The starting design is a 63-residue, three-helix minibinder that lays its first two helices against a helical surface of the target, protein GrpE from the Parcubacteria group.

Target sequence: MKKNNMAEEKKDLNEQSGNSENNAVNVPDEAKALSDKSSGAGTAADNKSDEKTLEEKYKRALADYQNLLKQTAKEKMEFALFANELMLKEILPVYDHLKMAVEHHSGESTDEWITGVKHVVKQFKDVLEKIGVEEIKVKDKEYDHNIMEAISNEEIEDKSLDGKVAKLVKAGYKLNGKVIAAAKVVVYKVK

Starting binder sequence: SDIDRLLRQLRRQADILLRDDDQDPEGREIARQFLRAFIAVAIANGDYDLAEEAIDRYARDFS

Here is the predicted structure of the unmutated complex.
Amino acid sequence: MKKNNMAEEKKDLNEQSGNSENNAVNVPDEAKALSDKSSGAGTAADNKSDEKTLEEKYKRALADYQNLLKQTAKEKMEFALFANELMLKEILPVYDHLKMAVEHHSGESTDEWITGVKHVVKQFKDVLEKIGVEEIKVKDKEYDHNIMEAISNEEIEDKSLDGKVAKLVKAGYKLNGKVIAAAKVVVYKVK
Amino acid sequence: SDIDRLLRQLRRQADILLRDDDQDPEGREIARQFLRAFIAVAIANGDYDLAEEAIDRYARDFS
Repeated sequence: MKKNNMAEEKKDLNEQSGNSENNAVNVPDEAKALSDKSSGAGTAADNKSDEKTLEEKYKRALADYQNLLKQTAKEKMEFALFANELMLKEILPVYDHLKMAVEHHSGESTDEWITGVKHVVKQFKDVLEKIGVEEIKVKDKEYDHNIMEAISNEEIEDKSLDGKVAKLVKAGYKLNGKVIAAAKVVVYKVK
Repeated sequence: SDIDRLLRQLRRQADILLRDDDQDPEGREIARQFLRAFIAVAIANGDYDLAEEAIDRYARDFS
């Protein structure tokens, strides 16, 4: 009973032609520009059937559909890029919190949950580096408003330290060279 | 891939932390962060079906 693996016939049918044909004005779509008071109303608006007018409406509907497809792909690409940066801003505090929990957990690692957290933190770091995320280095640097945010000043008398980073309060990060979270620092200030 | 493994671990650890109804509020908050991270990583990896399922779960468990 071994079919000669005619399964490729099935593959042909469902991938080549059927993969999006329900898109045929599933978006009611010509009415899109106008409004969309409701999704069903657009279809009722087109009861006229002059032959020239019908051809013109068909051409317009086709153009509108093709523009919607282009916009949808562009929107998905922009959303993915935006969501990456937005989600990294949401998850990096989690990563920092978990990293600190692992670093400050001094007891024997007999608890199963701390072992699981350590595992995730290591995998997080590997993925973040692969995506292009890097921590902003601030040690021994002059304050740089492009990559840092000064949250307070520490007054000093040593003029040679004026304007340098005194302390890192919260890590900052870049994604592919773009700052997505400024490092939060304390900056020295001469009286 | 390393990203698929991370997605599995994020979900697994969230499930572990949410197993007990009277669990530590800290554990529940960590699970919330794991699910938020899962959603972000799934979107970044182009796994949009997984992300949508995780968003629906997040809304049920933490809204």

On binder helix 1, I3, L6, Q9, L10 and Q13 follow the target's G116, V120, Q123, F124 and V127. On helix 2, Q33, F34, A37 and A40 cover a hydrophobic patch around target I91, V94 and L98. Binder D2 and R36 form salt bridges with target K130 and E90, respectively. All structures and outcomes here come from computation, not from experiment.

## Variant 1

Q: What does D2W/Q33Y/Y48L do to the starting design?

A: It is predicted to impair binding. Tryptophan cannot keep D2's salt bridge to target K130, and tyrosine adds bulk where Q33 meets target V94. Either could matter, but the variant has no reliable pose to inspect.

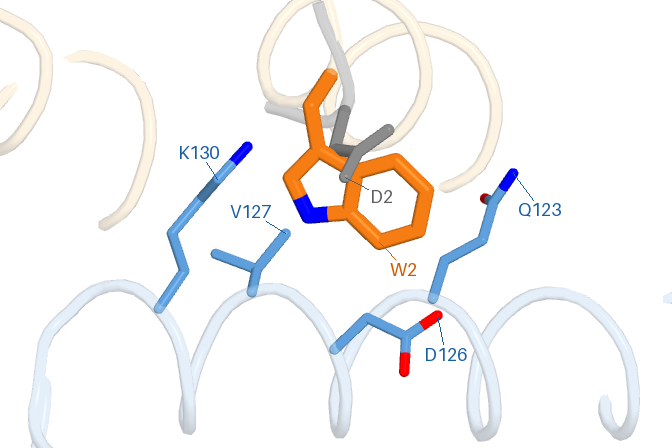
D2W near target Q123, D126, V127 and K130, with the old side chain gray, the new one orange and target residues blue. Throughout, dashed lines are the polar contacts of just the one model drawn; only those that persist from model to model count as bonds in the text.

## Variant 2

Q: How does D2Q/I3M/I30P fare?

A: Predicted affinity is lower, and the binder's placement is uncertain. The charge facing target K130 disappears, and the side chain on target V127 lengthens. Proline, lacking a backbone amide hydrogen, may also disrupt binder helix 2.

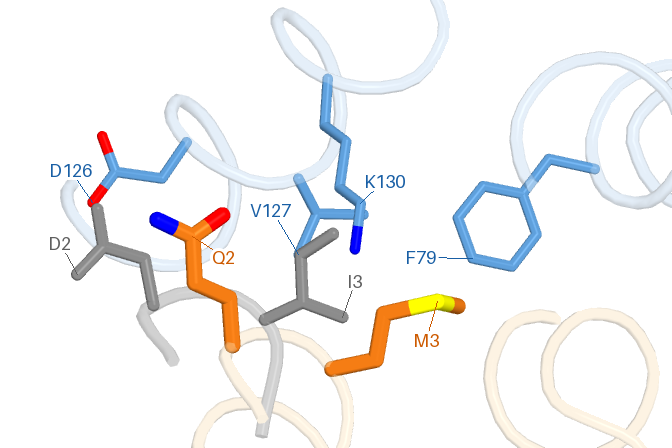
D2Q/I3M with target F79, D126, V127 and K130.

## Variant 3

Q: What comes of trimming two side chains with I3V/A37G?

A: A predicted gain, making this the current lead. V3 still rests on target V127, while G37 only grazes target V94 and F124, where alanine packed against target I91 and F124. The binder shifts, bringing I30 onto target L98 and I43 onto target M87. Smaller side chains may allow this resettling, though neither swap is tested alone.

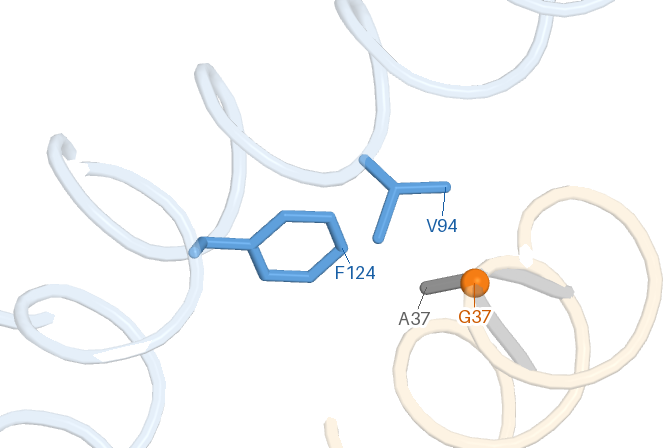
A37G with target V94 and F124, the old binder overlaid on the new pose.

## Variant 4

Q: How does the current lead respond to Q13W/L50R/A59R?

A: Predicted affinity is far lower, with no dependable pose. Q13 lies against target G116, A59 just brushes target E55, and L50 has no steady partner. The arginines might disturb binder helix 3, but these contacts do not single out a cause.

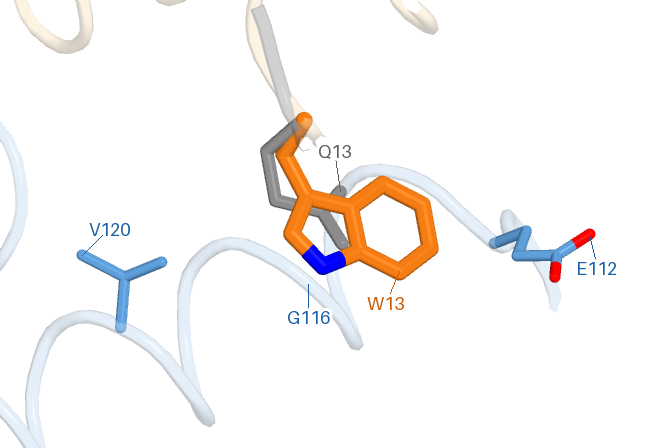
Q13W on the earlier pose, with target E112, G116 and V120.

## Variant 5

Q: What happens with D2E/G27Q/A40L?

A: It is predicted to destabilize the complex greatly. Leucine needs more room than A40 against target E90 and I91, while D2 and G27 have little or no target contact in the current lead. Without a trustworthy pose, the cause stays open.

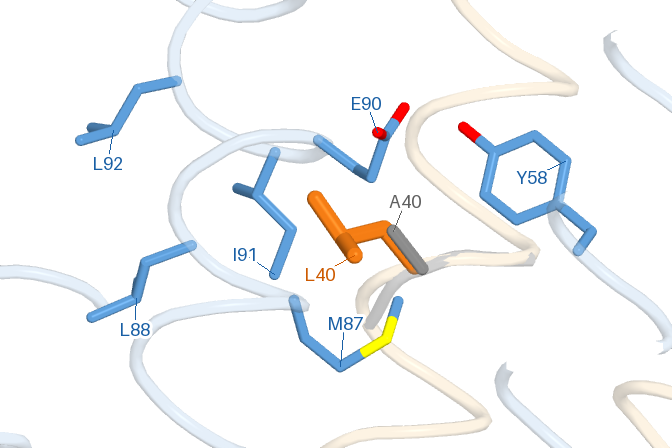
A40L on the earlier pose, with target Y58, M87, E90 and I91.

## Variant 6

Q: What is the effect of L6I/Q13H/I55W?

A: A large predicted loss, with no clear placement. L6 nestles among target Q123, F124 and V127, where a β-branched isoleucine may fit poorly. The other swaps put rings against target G116 and against target Y58 and K59, so all three disturb existing contacts.

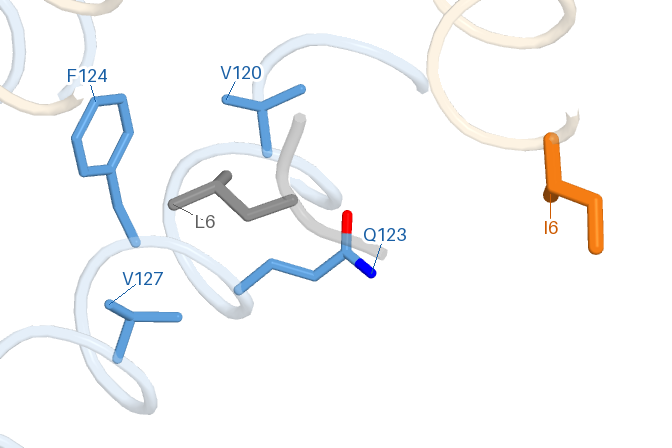
L6I on the earlier pose, with target V120, Q123, F124 and V127.

## Variant 7

Q: What about G27Q/A40L, leaving D2 unchanged?

A: The pair is predicted to impair binding severely, so the loss in variant 5 does not require D2E. Both swaps enlarge small residues, one facing target E90 and I91. This lead apparently cannot accommodate the pair alone, and no reliable pose emerges.

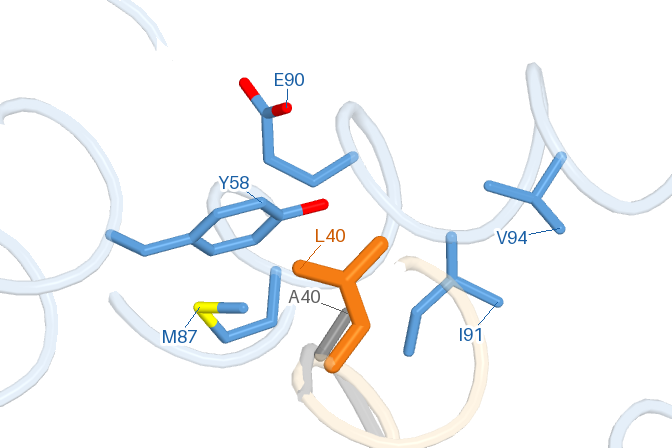
A40L on the earlier pose, with target M87, E90, I91 and V94.

## Variant 8

Q: Where does R36K/A40L/I55A take the design?

A: To lower predicted affinity, in a different pose. Binder position 36 leaves target L54, Y58 and V94 for target I131, and position 55 moves from target Y58 and K59 to target V127 and K130. L40 meets target N84, M87, I91 and I131, but this new packing seemingly does not repay what is lost.

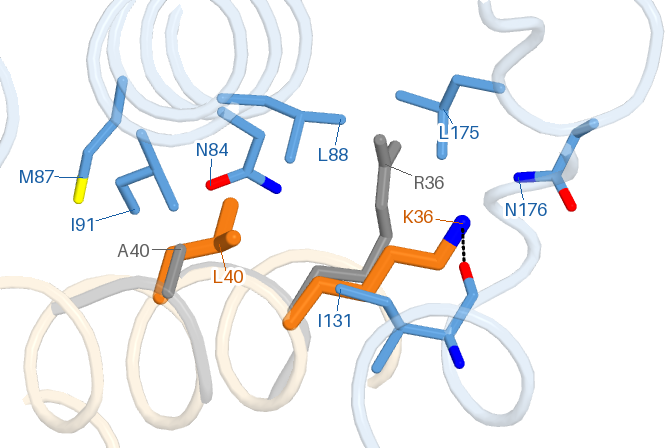
R36K/A40L with target N84, M87, I91 and I131, the old binder overlaid on the new pose.

## Variant 9

Q: How does L10R/Y48F/F62M compare with the current lead?

A: It is predicted to destabilize the complex sharply, leaving the pose unresolved. L10 sits on target V120 and F124, where burying a charge is probably costly. The swaps at Y48, against target L62 and Y65, and at the lightly engaged F62 may contribute.

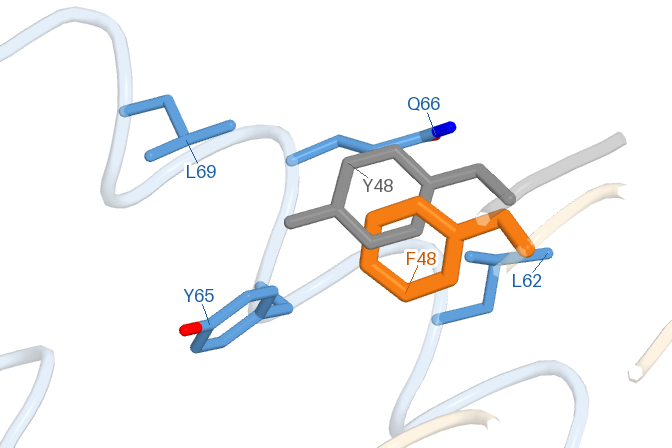
Y48F on the earlier pose, with target L62, Y65, Q66 and L69.

## Variant 10

Q: What does Q13W/G27Q/A40L produce?

A: A large predicted gain, and all three swaps enter the current lead. W13 spans target W113, G116 and V120, whereas glutamine reached only the glycine. Q27 also meets target W113, and L40 stays on target E90 and I91. Binder L10 and I30 lose target F124 and W113, respectively.

Only Q13W separates this from variant 7, so tryptophan makes the difference in this background. Target G116, having no side chain, plausibly leaves a hollow for the broad ring. Variant 4 shows that the benefit depends on the accompanying swaps.

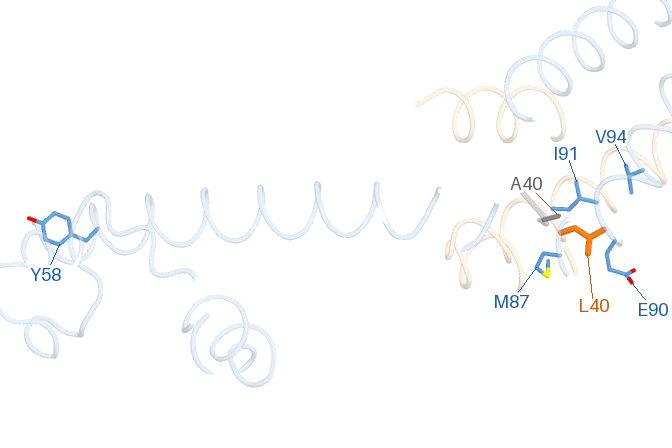
A40L with target Y58, M87, E90, I91 and V94.

## Variant 11

Q: What follows from Q9N/L10M/R36K?

A: It is predicted to improve binding and becomes the current lead. Where Q9 only skimmed the surface, N9 packs against target V120 and hydrogen-bonds to target Q123. Position 10 trades target V120 for F124, an aromatic partner suited to flexible methionine, while K36 keeps target V94. The pose shifts, moving binder I30 from target L98 to W113. No single swap can take the credit.

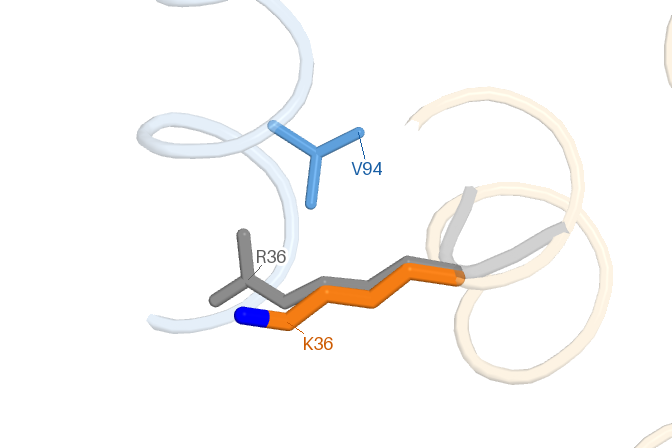
R36K with target V94, the old binder overlaid on the new pose.

## Variant 12

Q: How does D2H/V3M/E52D turn out?

A: Predicted affinity is much lower. H2 still touches target K130 but loses the salt bridge, and M3 gains no grip on target V127. As the binder shifts, N9 slips off target V120. D52 avoids the like-charge pairing of E52 with target E8, but that apparently cannot compensate.

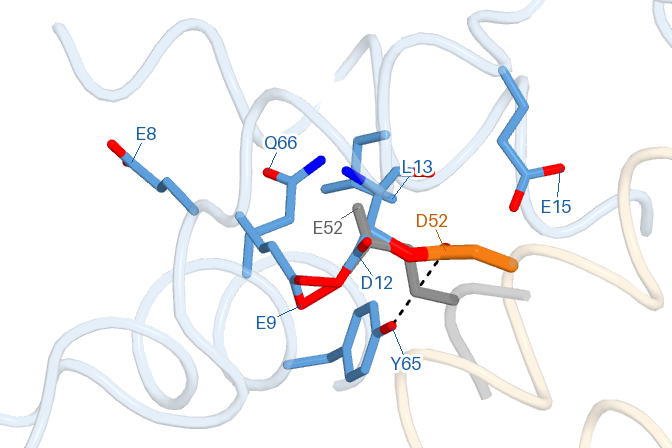
E52D with target E8, E9, D12, Y65 and Q66.

## Variant 13

Q: What does L6Q/I39V/E52I change?

A: It brings a large predicted loss and no credible pose. Glutamine puts a polar amide where L6 meets target F124 and V127, likely a poor match. I39 has no steady target contact and E52 lies near target E8, but their swaps cannot be excluded.

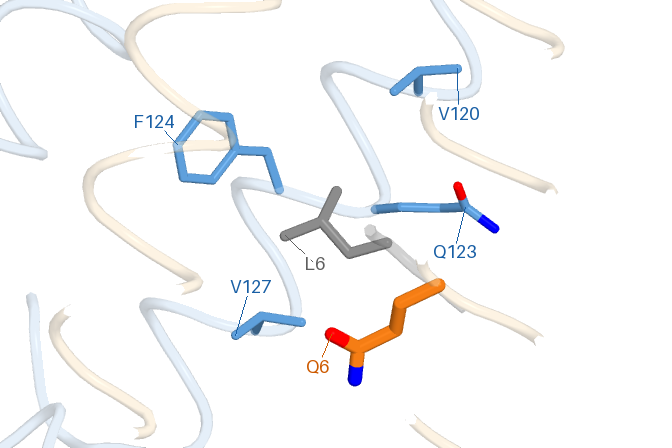
L6Q on the earlier pose, with target V120, Q123, F124 and V127.

## Variant 14

Q: What is the result of L6K/L40Y/A59K?

A: Binding is predicted to be badly impaired, and placement is uncertain. Lysine brings charge to L6's largely hydrophobic site, and tyrosine may crowd target M87, E90 and I91. A59 has no stable contact to lose.

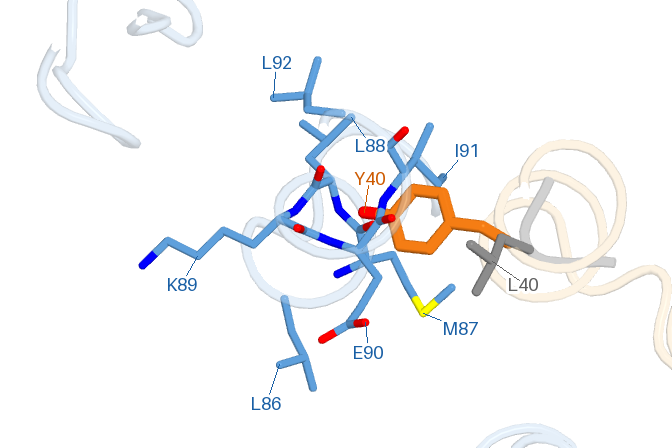
L40Y on the earlier pose, with target M87, E90, I91 and their neighbors.

## Variant 15

Q: How does S1H/L17T/A44R affect the complex?

A: It is predicted to destabilize it strongly. S1 has no steady partner, but L17 covers target W113 and V117, and A44 sits against target M87. A smaller polar residue and a long charged one probably suit these nonpolar sites poorly, though no firm pose confirms it.

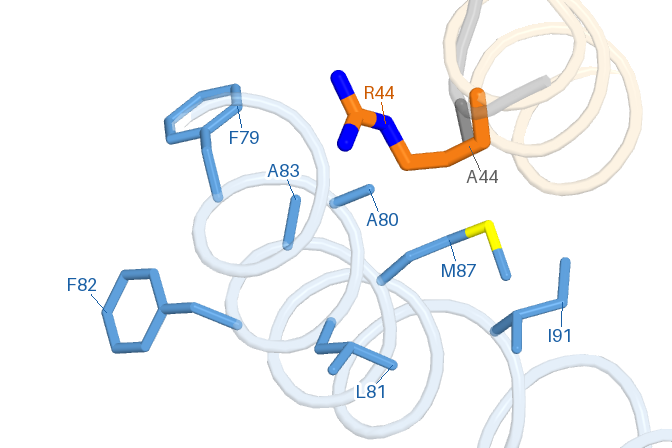
A44R with target F79, A83, M87 and I91.

## Variant 16

Q: What about L17F/Q33F/V41A?

A: The predicted loss is large, with no settled pose. Phenylalanine cannot keep Q33's hydrogen bond to target H97, and at position 17 it may crowd target W113 and V117. Alanine may leave a gap where V41 meets target I91 and F124.

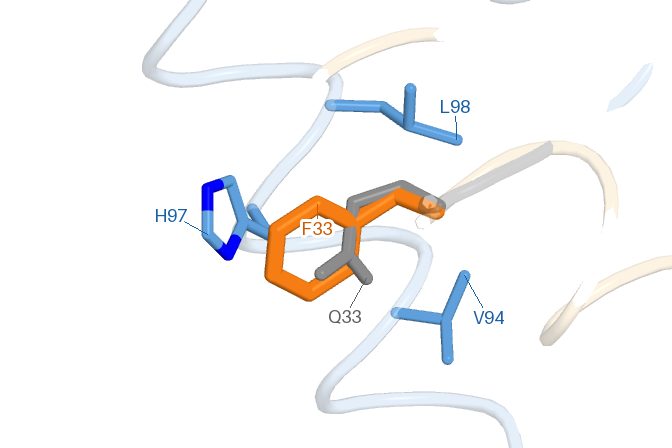
Q33F on the earlier pose, with target V94, H97 and L98.

## Variant 17

Q: What happens with M10L/I55A?

A: Predicted affinity is far lower, and the binder cannot be placed reliably. Contacts explain little: M10 rests on target F124, but leucine served in earlier leads, and I55 now has no steady target partner. I55 may support the binder's own fold, consistent with the losses in variants 6 and 8.

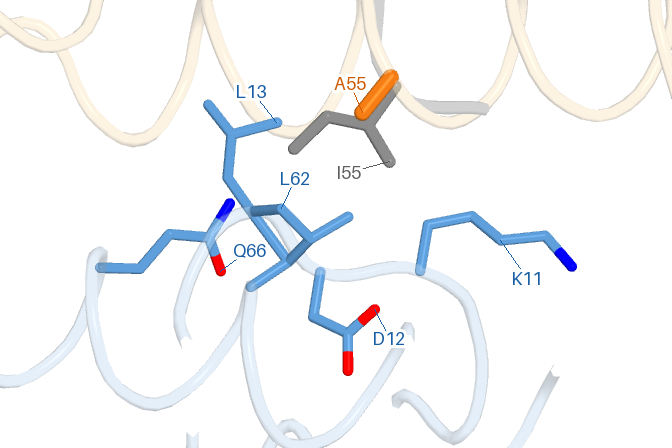
I55A on the earlier pose, with target K11, D12, L13, L62 and Q66.

## Variant 18

Q: How does Q33M/I39E/R60Y fare?

A: Predicted affinity is essentially unchanged, and the current lead stays. In a shifted pose, M33 keeps the packing on target H97 and L98 without the hydrogen bond, suggesting that bond is dispensable. Positions 39 and 60 make no lasting target contact before or after.

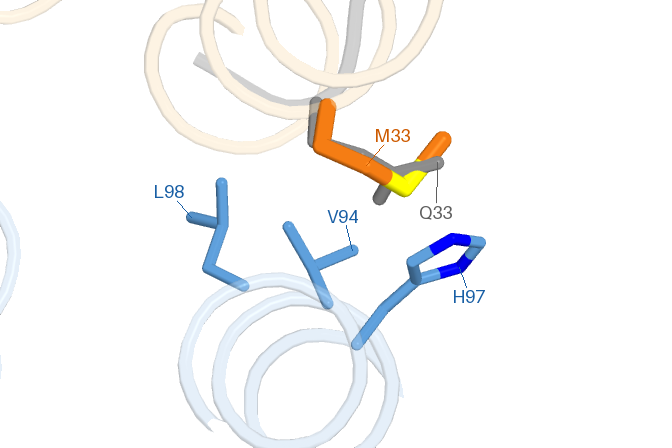
Q33M with target V94, H97 and L98.

## What the target wants

The best design is variant 11, carrying I3V/Q9N/L10M/Q13W/G27Q/R36K/A37G/A40L. Its predicted affinity is far higher than the starting design's, and its interface is modelled with confidence.

Final binder sequence: SDVDRLLRNMRRWADILLRDDDQDPEQREIARQFLKGFILVAIANGDYDLAEEAIDRYARDFS

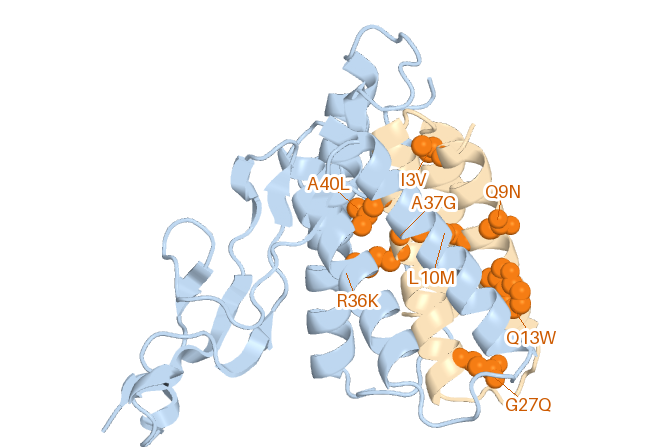
The final complex, with the target pale blue, the binder pale orange and side chains that differ from the start as orange spheres.

The predictions favor a mostly hydrophobic face across binder helices 1 and 2. The clearest preference is tryptophan at 13, over target W113, G116 and V120, in the company of Q27 and L40. Other preferences rest on grouped swaps or modelled contacts. Nonpolar L6, M10 and V41 surround target F124, while L17, I30 and F34 gather on target V117. L40, I43 and a small A44 cover target M87, and position 37 stays tiny.

At the edges, the predictions favor an acidic residue at 2 for target K130 and a short amide at 9 for target Q123. Binder E26 and E29 hydrogen-bond to target H105 and H97, respectively, and position 33 appears to accept glutamine or methionine. They disfavor designs with polar or charged residues at 6, 10, 17 or 44, aromatic rings at 33 or 40, proline in helix 2, or a replacement for I55.